The starting design was a 92-residue minibinder made of short helices, modelled against methylated-DNA–[protein]-cysteine S-methyltransferase from Listeria, a repair protein that takes alkyl groups off damaged DNA. Every structure and every outcome described here was computed, and none has been tested at the bench.

Target sequence: MIYDLVEEVGLYVAKTSRGVCYIGNNFDDLAAFSKKKFGGEEFRRSAEFERESADLKAYFNGKKVAFDWSFDLATSDFTARVFQVLRTIPYGQTATYSEIAEKMGNKKAVRAVGRAIGSNPVLIAIPCHRVIGKSGKLTGYRDGLALKEKLLHIENA
Starting design: MSSRAEILARFVEEALEVLEGEGRASERARRAVRDIFEALARRGRVSEDEARRLVRRHTRGLPEGDRELIWLLVAAADDPDDEDFDLFRFFR

Predicted complex (target, then binder):
Amino acid sequence: MIYDLVEEVGLYVAKTSRGVCYIGNNFDDLAAFSKKKFGGEEFRRSAEFERESADLKAYFNGKKVAFDWSFDLATSDFTARVFQVLRTIPYGQTATYSEIAEKMGNKKAVRAVGRAIGSNPVLIAIPCHRVIGKSGKLTGYRDGLALKEKLLHIENA
Amino acid sequence: MSSRAEILARFVEEALEVLEGEGRASERARRAVRDIFEALARRGRVSEDEARRLVRRHTRGLPEGDRELIWLLVAAADDPDDEDFDLFRFFR
């Protein structure tokens, strides 16, 4: 697993030979993720992130970016299905946790969906920030509610 | 106000309904869910690591997808934004 810091936006991005596996704002969390999911093997900084860096910078400058990268998401079948549904939420739109559970065909799974969303390793590109509570309340975000608010503002500016 | 036994029964029922909807409600999976929630209810507060070990112990022999979904259901019961689930606060 290699990683780089996209300094202009303050985000770490990581990938394997299979694709992007992590985006977040804290190095210690990235290092722990590497150890837990990939055994910490071949964990090193690399400049081989030109496309990912350019896409993230464009996104933070208000551009509508598709993030059509390859991903390496080592998740269960249930969590993988949740992420696939998240990726269908259009830029600038939001969905409720209940709507995600319904789209998955299991209306009873709202809370399990919430826990799966909280485990999203690739922020922004897997758009968990677009999921909100029924009242419009922002509830939980892996790297802080301030980041979630910023991402929503970017998409609606 | 619901008794602790009634709240436990509700958590178990909701978890089993999710397993059913995912096609993962084998007899062993249903028993594991019941046993895990009962054990957590007896222990009171535990660390996340302790809860994960408990889940791993009770789900041994189940498919990995079943084990992970059961973990998500247990972790979902410790939701600080839900008053009913907060009565069983497992994580510190």

The starting design laid two of its helices against the target. On helix 1, binder Glu17 formed a salt bridge with target Lys108, Val18 packed against Lys108 and Ala109, and Glu22 paired with Arg81 while also touching Phe78 and hydrogen bonding to Asn106. On helix 4, Glu68 hydrogen bonded to Ser76, Leu69 and Leu72 covered Phe78, and Ala75 rested on Arg115. Around the end of that helix, Ala76, Asp79 and, further on, Phe85 all met Arg111. The site was therefore a greasy patch around Phe78 ringed by positively charged side chains. This design served as the first reference.

The first design carried Gly21→Arg + Val33→Met + Ala75→Val, and it was predicted to bind far more weakly than the reference, which stayed in place. In the reference, Gly21 came only just within reach of target Asn106, Val33 faced away from the target, and Ala75 sat on Arg115. With all three replacements the model no longer settled on a trustworthy placement, so the new contacts cannot be read. One possible reason is that the larger side chains at 21 and 75 did not fit a closely packed surface, but the three were never separated here.

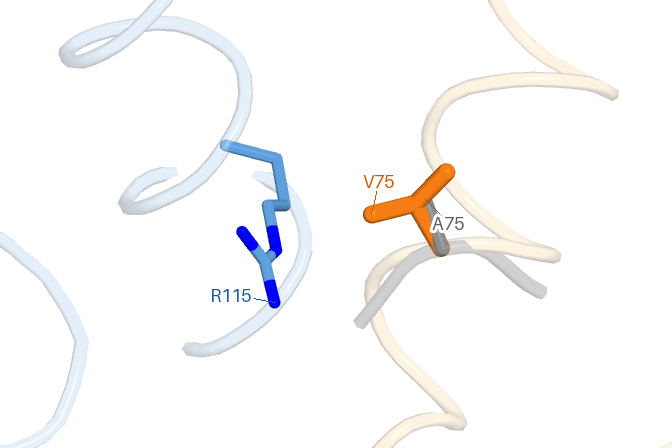
Close-up of Ala75→Val near target Arg115, with the old side chain in gray, the new one in orange and the target in blue. In every panel, a dashed line is a polar contact in that particular model; only those that persist from model to model count as bonds in the text.

Asp66→Ala was made alone, and its predicted binding was level with the reference, which was kept. Asp66 lies near the start of helix 4 and had no steady contact with the target; neither did the alanine. Removing a charge that the target does not meet would be expected to matter little.

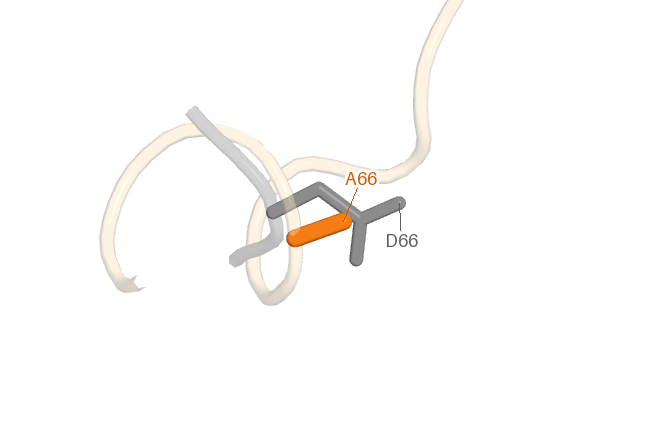
Close-up of Asp66→Ala, where no target residue lies close enough to be drawn.

Next came Val18→Phe + Leu72→Tyr + Phe91→Gln. This design was predicted to bind much more weakly, and the reference did not change. Val18 had packed on Lys108 and Ala109 and given a backbone hydrogen bond to Asn106, while Leu72 had packed on Phe78, Arg115 and Ala116. Phe91, near the end of the chain, had no steady contact. The model lost its reliable placement here too. Two central contact positions had received bulkier aromatic rings, which may have been too large for the space, though the data do not say which replacement did the harm.

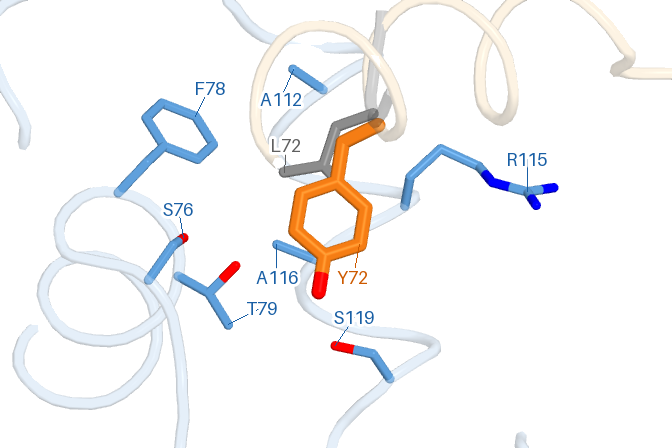
Close-up of Leu72→Tyr, laid onto the earlier design's pose, with target Phe78, Ala112, Arg115 and Ala116 among the residues drawn.

In the design with Glu22→Gln + Ala76→His + Phe91→Asn, predicted binding was again far weaker than the reference, which was retained. Glu22 had bridged to Arg81, and glutamine, being neutral, cannot form that salt bridge. Ala76 had packed on Arg111, where histidine is considerably larger. No dependable placement emerged, so the loss of charge at 22 is a plausible contributor rather than a demonstrated cause.

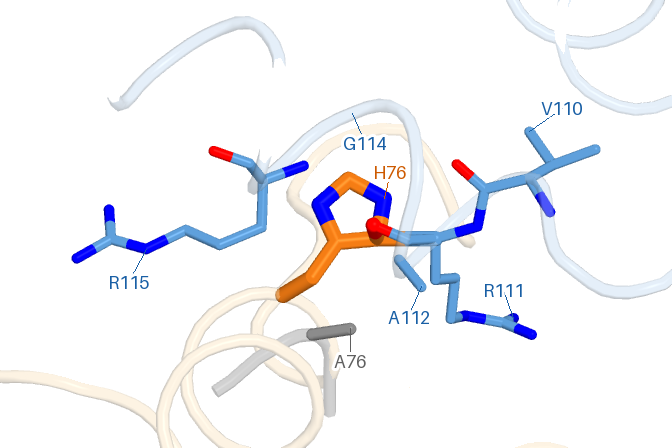
Close-up of Ala76→His, with target Arg111, Ala112, Gly114 and Arg115 among the residues drawn.

Glu22→Ala + Leu69→Ile + Ala77→Gly followed, and the outcome was a prediction of far weaker binding; the reference remained. This time the contacts could be read. Ala22 kept only a faint touch on Asn106, having lost Arg81 and Phe78. Ile69 still packed on Phe78, as leucine had. Gly77 gained a backbone hydrogen bond to Arg111, and the binder shifted so that Pro80 met Tyr97 and Val110 and Asp81 met Tyr97. The new loop contacts evidently did not compensate, and the missing charge pair with Arg81 is the likeliest reason, although the replacements were made together.

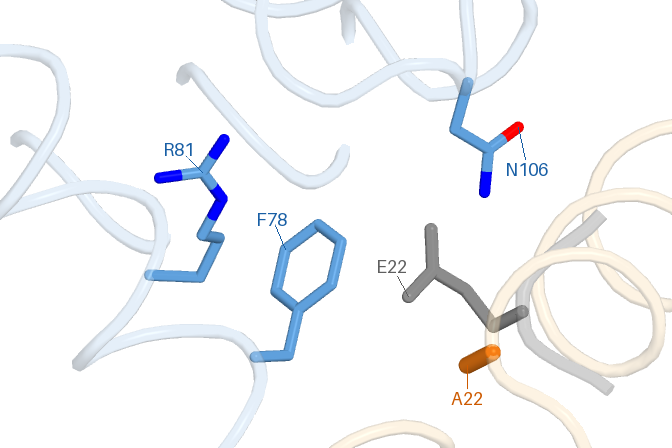
Close-up of Glu22→Ala, with target Phe78, Arg81 and Asn106 drawn.

The design with Glu14→Asp + Leu73→Phe + Ala76→Gly was predicted to bind more tightly than the reference, and it became the new reference. Asp14 now packed on Lys108, where Glu14 had only grazed Arg111. Phe73 packed on Arg111 and Ala112 and made a backbone hydrogen bond to Arg111; Leu73 had hardly met the target. Gly76 kept only light contact with Arg111 and Arg115. The pose shifted, bringing Leu72 onto Ala112, Val74 into a backbone hydrogen bond with Arg111 and Pro80 onto Tyr97, while Val18 and Glu22 gave up their hydrogen bonds to Asn106. The broad aromatic face of Phe73 against Arg111 may explain part of the gain, but the credit cannot be divided among the three.

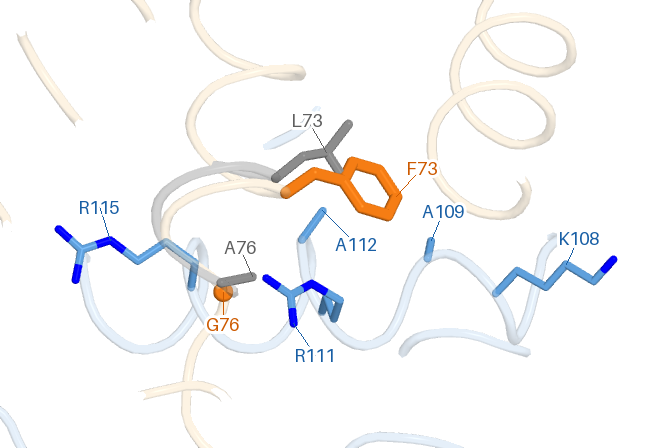
Close-up of Leu73→Phe and Ala76→Gly, with target Lys108, Ala109, Arg111, Ala112 and Arg115 drawn.

Phe11→Leu, tested on this new reference, left predicted binding about the same, so the reference stood. Position 11 is on helix 1, and both side chains packed on Arg111. Either hydrophobic group seemed adequate there, which suggests that an aromatic ring was not required.

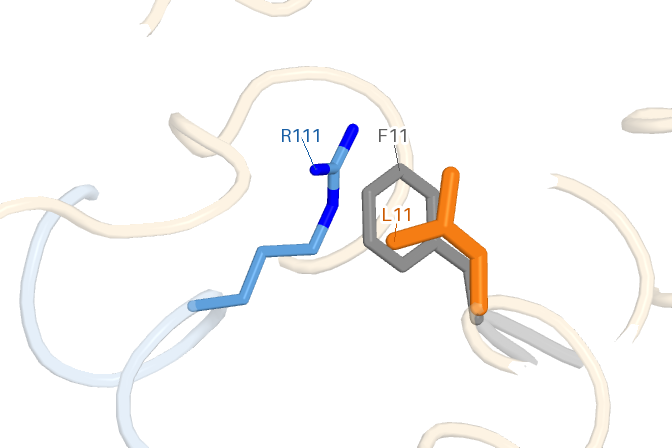
Close-up of Phe11→Leu beside target Arg111.

Glu83→Lys reversed a charge in the loop before helix 5. No real difference from the reference was predicted, and the reference was kept. Glu83 had only brushed Ser135, and Lys83 made no steady contact, so there was little at this position to lose.

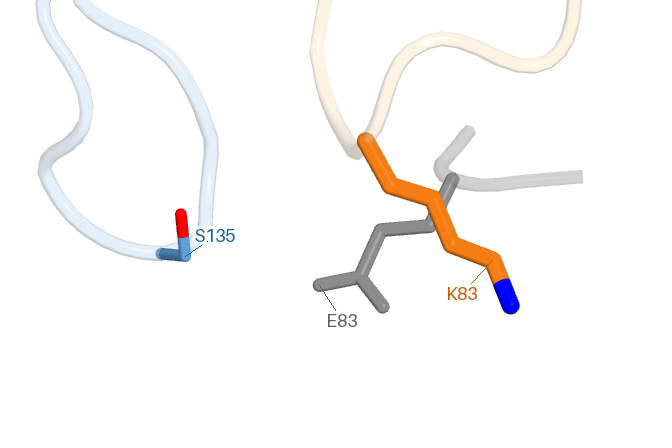
Close-up of Glu83→Lys near target Ser135.

With Asp14→Tyr + Glu17→Lys + Phe73→Tyr, the design was predicted to bind more weakly, and the reference was unchanged. Tyr14 lost the contact with Lys108. Lys17 still lay against Lys108, but the salt bridge was gone and two positive charges now faced each other, a likely penalty. Tyr73 kept its packing and backbone hydrogen bond to Arg111 but no longer packed on Ala112. Val18 and Glu22 regained hydrogen bonds to Asn106, and Ala75 gained a backbone one to Arg115, whereas Asp81 lost its contacts with Tyr97. The share of each replacement is unknown.

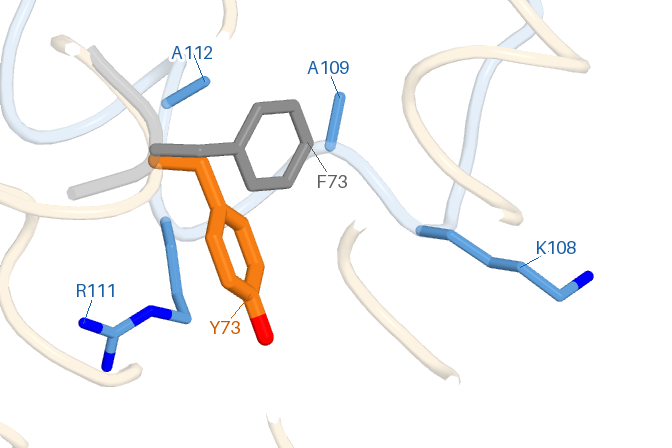
Close-up of Phe73→Tyr, with target Lys108, Ala109, Arg111 and Ala112 drawn.

Glu17→Leu + Glu22→Phe + Ala77→Pro produced a design predicted to bind far more weakly, and the reference held. Leu17 only skimmed Asn106 and Lys108, and Phe22 still packed on Phe78 but could not pair with Arg81. Pro77 gained a backbone hydrogen bond to Arg111 and packed on Gly114. The local gains at 77 sat beside the loss of both helix 1 salt bridges, and that loss is the simplest explanation, though not an isolated one.

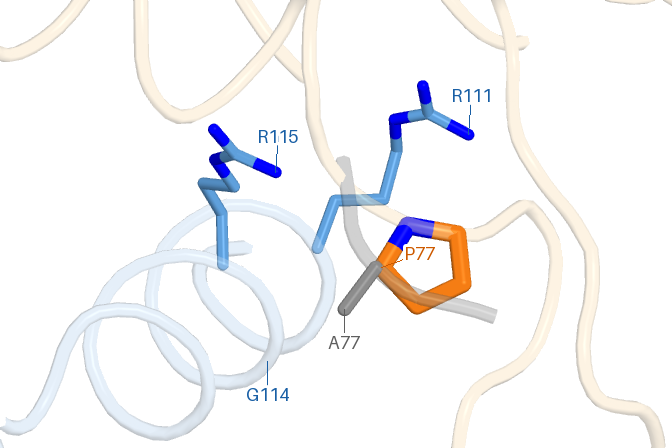
Close-up of Ala77→Pro, with target Arg111, Gly114 and Arg115 drawn.

Asp81→Asn, a single replacement, was predicted to weaken binding, and the reference stayed. The Asp81 side chain had hydrogen bonded to the backbone of Tyr97 and Ser98 and to the Ser98 side chain, and it had packed on Tyr97 and Lys134. Asn81 packed on Thr139 instead. The pose moved as well, costing Phe73 its packing and backbone hydrogen bond to Arg111 and Val74 its own backbone hydrogen bond there. Asparagine is close to aspartate in size but uncharged, so the negative charge near Lys134 probably mattered.

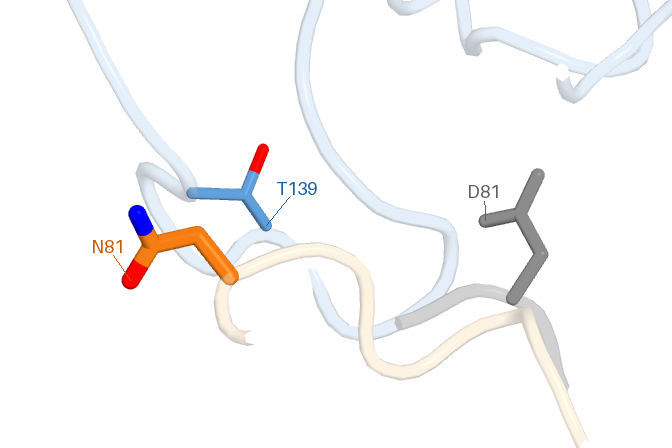
Close-up of Asp81→Asn near target Thr139, with the old binder laid onto the new pose.

Gly21→Gln was also made alone. Predicted binding was tighter than the reference, and this design took over as the reference. Gly21 had made no steady contact; Gln21 both hydrogen bonded to and packed on Asn106. Glu17 added a hydrogen bond to Asn106, and Phe73 now reached Ala109. A polar, uncharged side chain appears to suit Asn106, and here the gain belongs to one replacement.

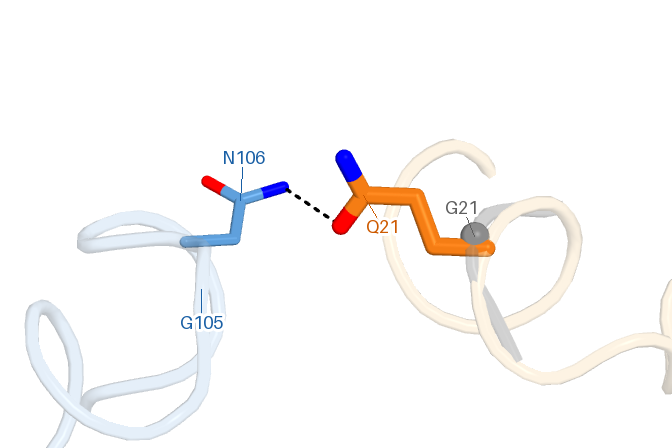
Close-up of Gly21→Gln, with target Gly105 and Asn106 drawn.

Phe85→Ala, on helix 5, was predicted to bind about as well as the reference, which was not replaced. Phe85 had packed on Arg111 in the starting design, but in the current reference it no longer had steady contact with the target, and neither did Ala85. That would account for the absence of any effect.

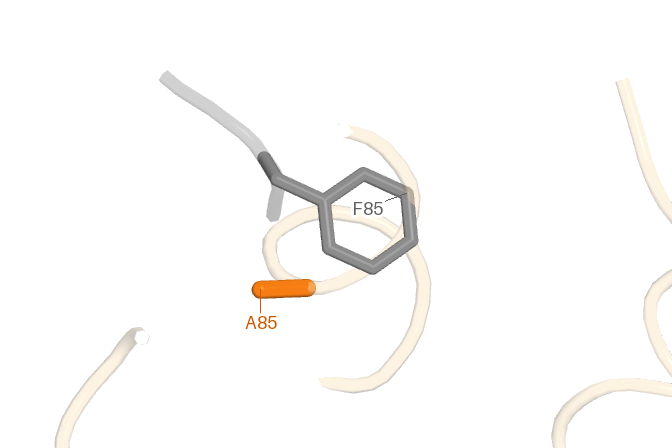
Close-up of Phe85→Ala, with the old binder laid onto the new pose and no target residue close enough to be drawn.

Ala77→Gly + Phe85→Ala + Phe91→Asp came together in one design, which was predicted to bind more tightly and became the reference. Gly77 gave up a backbone hydrogen bond to Arg111 and kept slight contact with Arg111, Gly114 and Arg115. Ala85 just reached Arg111, and Asp91 touched nothing steadily. The loop rearranged: Asp78 exchanged its salt bridge with Arg111 for a backbone hydrogen bond to Thr139 and packing on Gly140, and Asp79 packed on Tyr97. Gly76 lost a backbone hydrogen bond to Arg111, and Pro80 left Val110. Since Phe85→Ala had been neutral alone, the improvement probably depended on the other replacements or on the combination; glycine's flexibility may have helped the loop resettle.

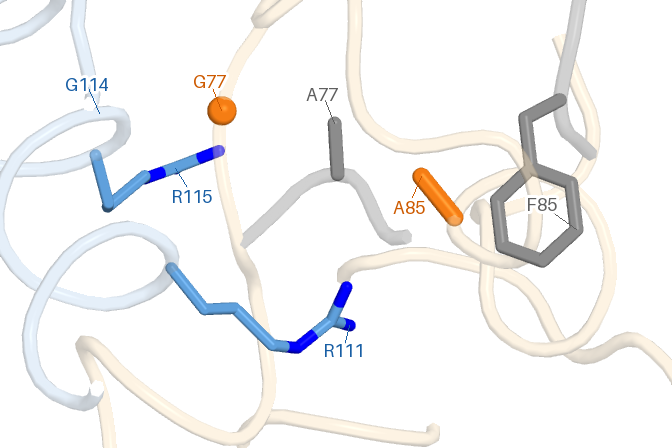
Close-up of Ala77→Gly and Phe85→Ala, with target Arg111, Gly114 and Arg115 drawn and the old binder laid onto the new pose.

Glu13→Ala gave a design with predicted binding much like that of the reference, which was kept. Glu13 had only grazed Lys108, and the alanine made no steady contact. This glutamate evidently added little, unlike its neighbor Glu17, which had a salt bridge to the same lysine.

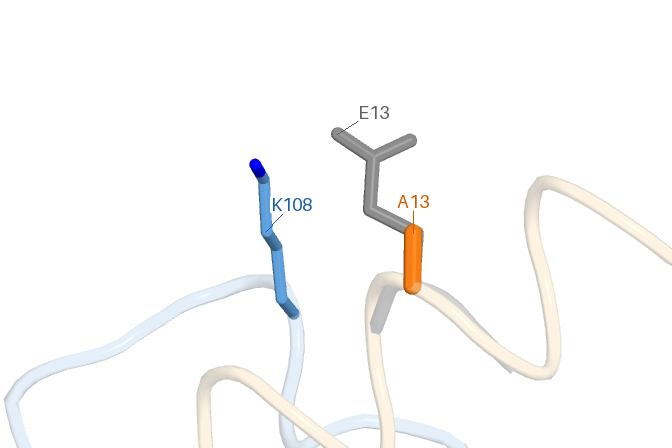
Close-up of Glu13→Ala near target Lys108.

The best design overall was therefore the one that brought in Ala77→Gly + Phe85→Ala + Phe91→Asp on top of Glu14→Asp, Gly21→Gln, Leu73→Phe and Ala76→Gly. It was predicted to bind far more tightly than the starting design, with a confidently modelled interface.

Final design: MSSRAEILARFVEDALEVLEQEGRASERARRAVRDIFEALARRGRVSEDEARRLVRRHTRGLPEGDRELIWLFVAGGDDPDDEDADLFRFDR

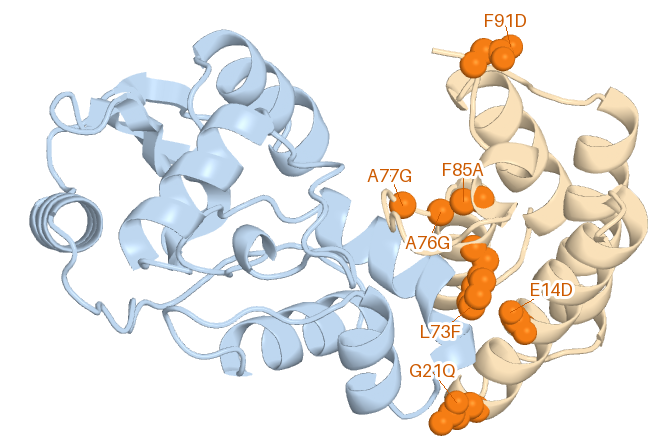
The whole final complex, with the target in pale blue, the binder in pale orange and the side chains that differ from the start as orange spheres.

For this target, the predictions favored acidic side chains on helix 1 facing its positive charges: Glu17 toward Lys108 and Glu22 toward Arg81. Every design that changed either one was predicted to bind more weakly, though always with other replacements present. Position 21 wanted a polar, neutral side chain for Asn106; glutamine helped by itself, while arginine appeared only in a failed combination. Asp81 deserved to be kept, since asparagine alone weakened predicted binding.

Between these charges, the surface called for hydrophobic contact. Leu69 and Leu72 covered Phe78, and Phe73 lay along Arg111 and Ala112. Tyrosine at 72 or 73 appeared only in weaker designs, but never alone. Position 11 accepted phenylalanine or leucine. Where helix 4 runs into the loop, small residues looked safest: Gly76 and Gly77 arrived in improved designs, whereas valine at 75, histidine at 76 and proline at 77 came with failures. Glycine at 77 was not sufficient, because it also appeared in a failed design that lacked Glu22.

The main things to avoid were giving up the acids that face Lys108 and Arg81, placing a positive charge against Lys108, and crowding the end of helix 4. Positions 13, 66, 83 and 85 tolerated replacement with little predicted effect, which leaves them open to changes made for other reasons.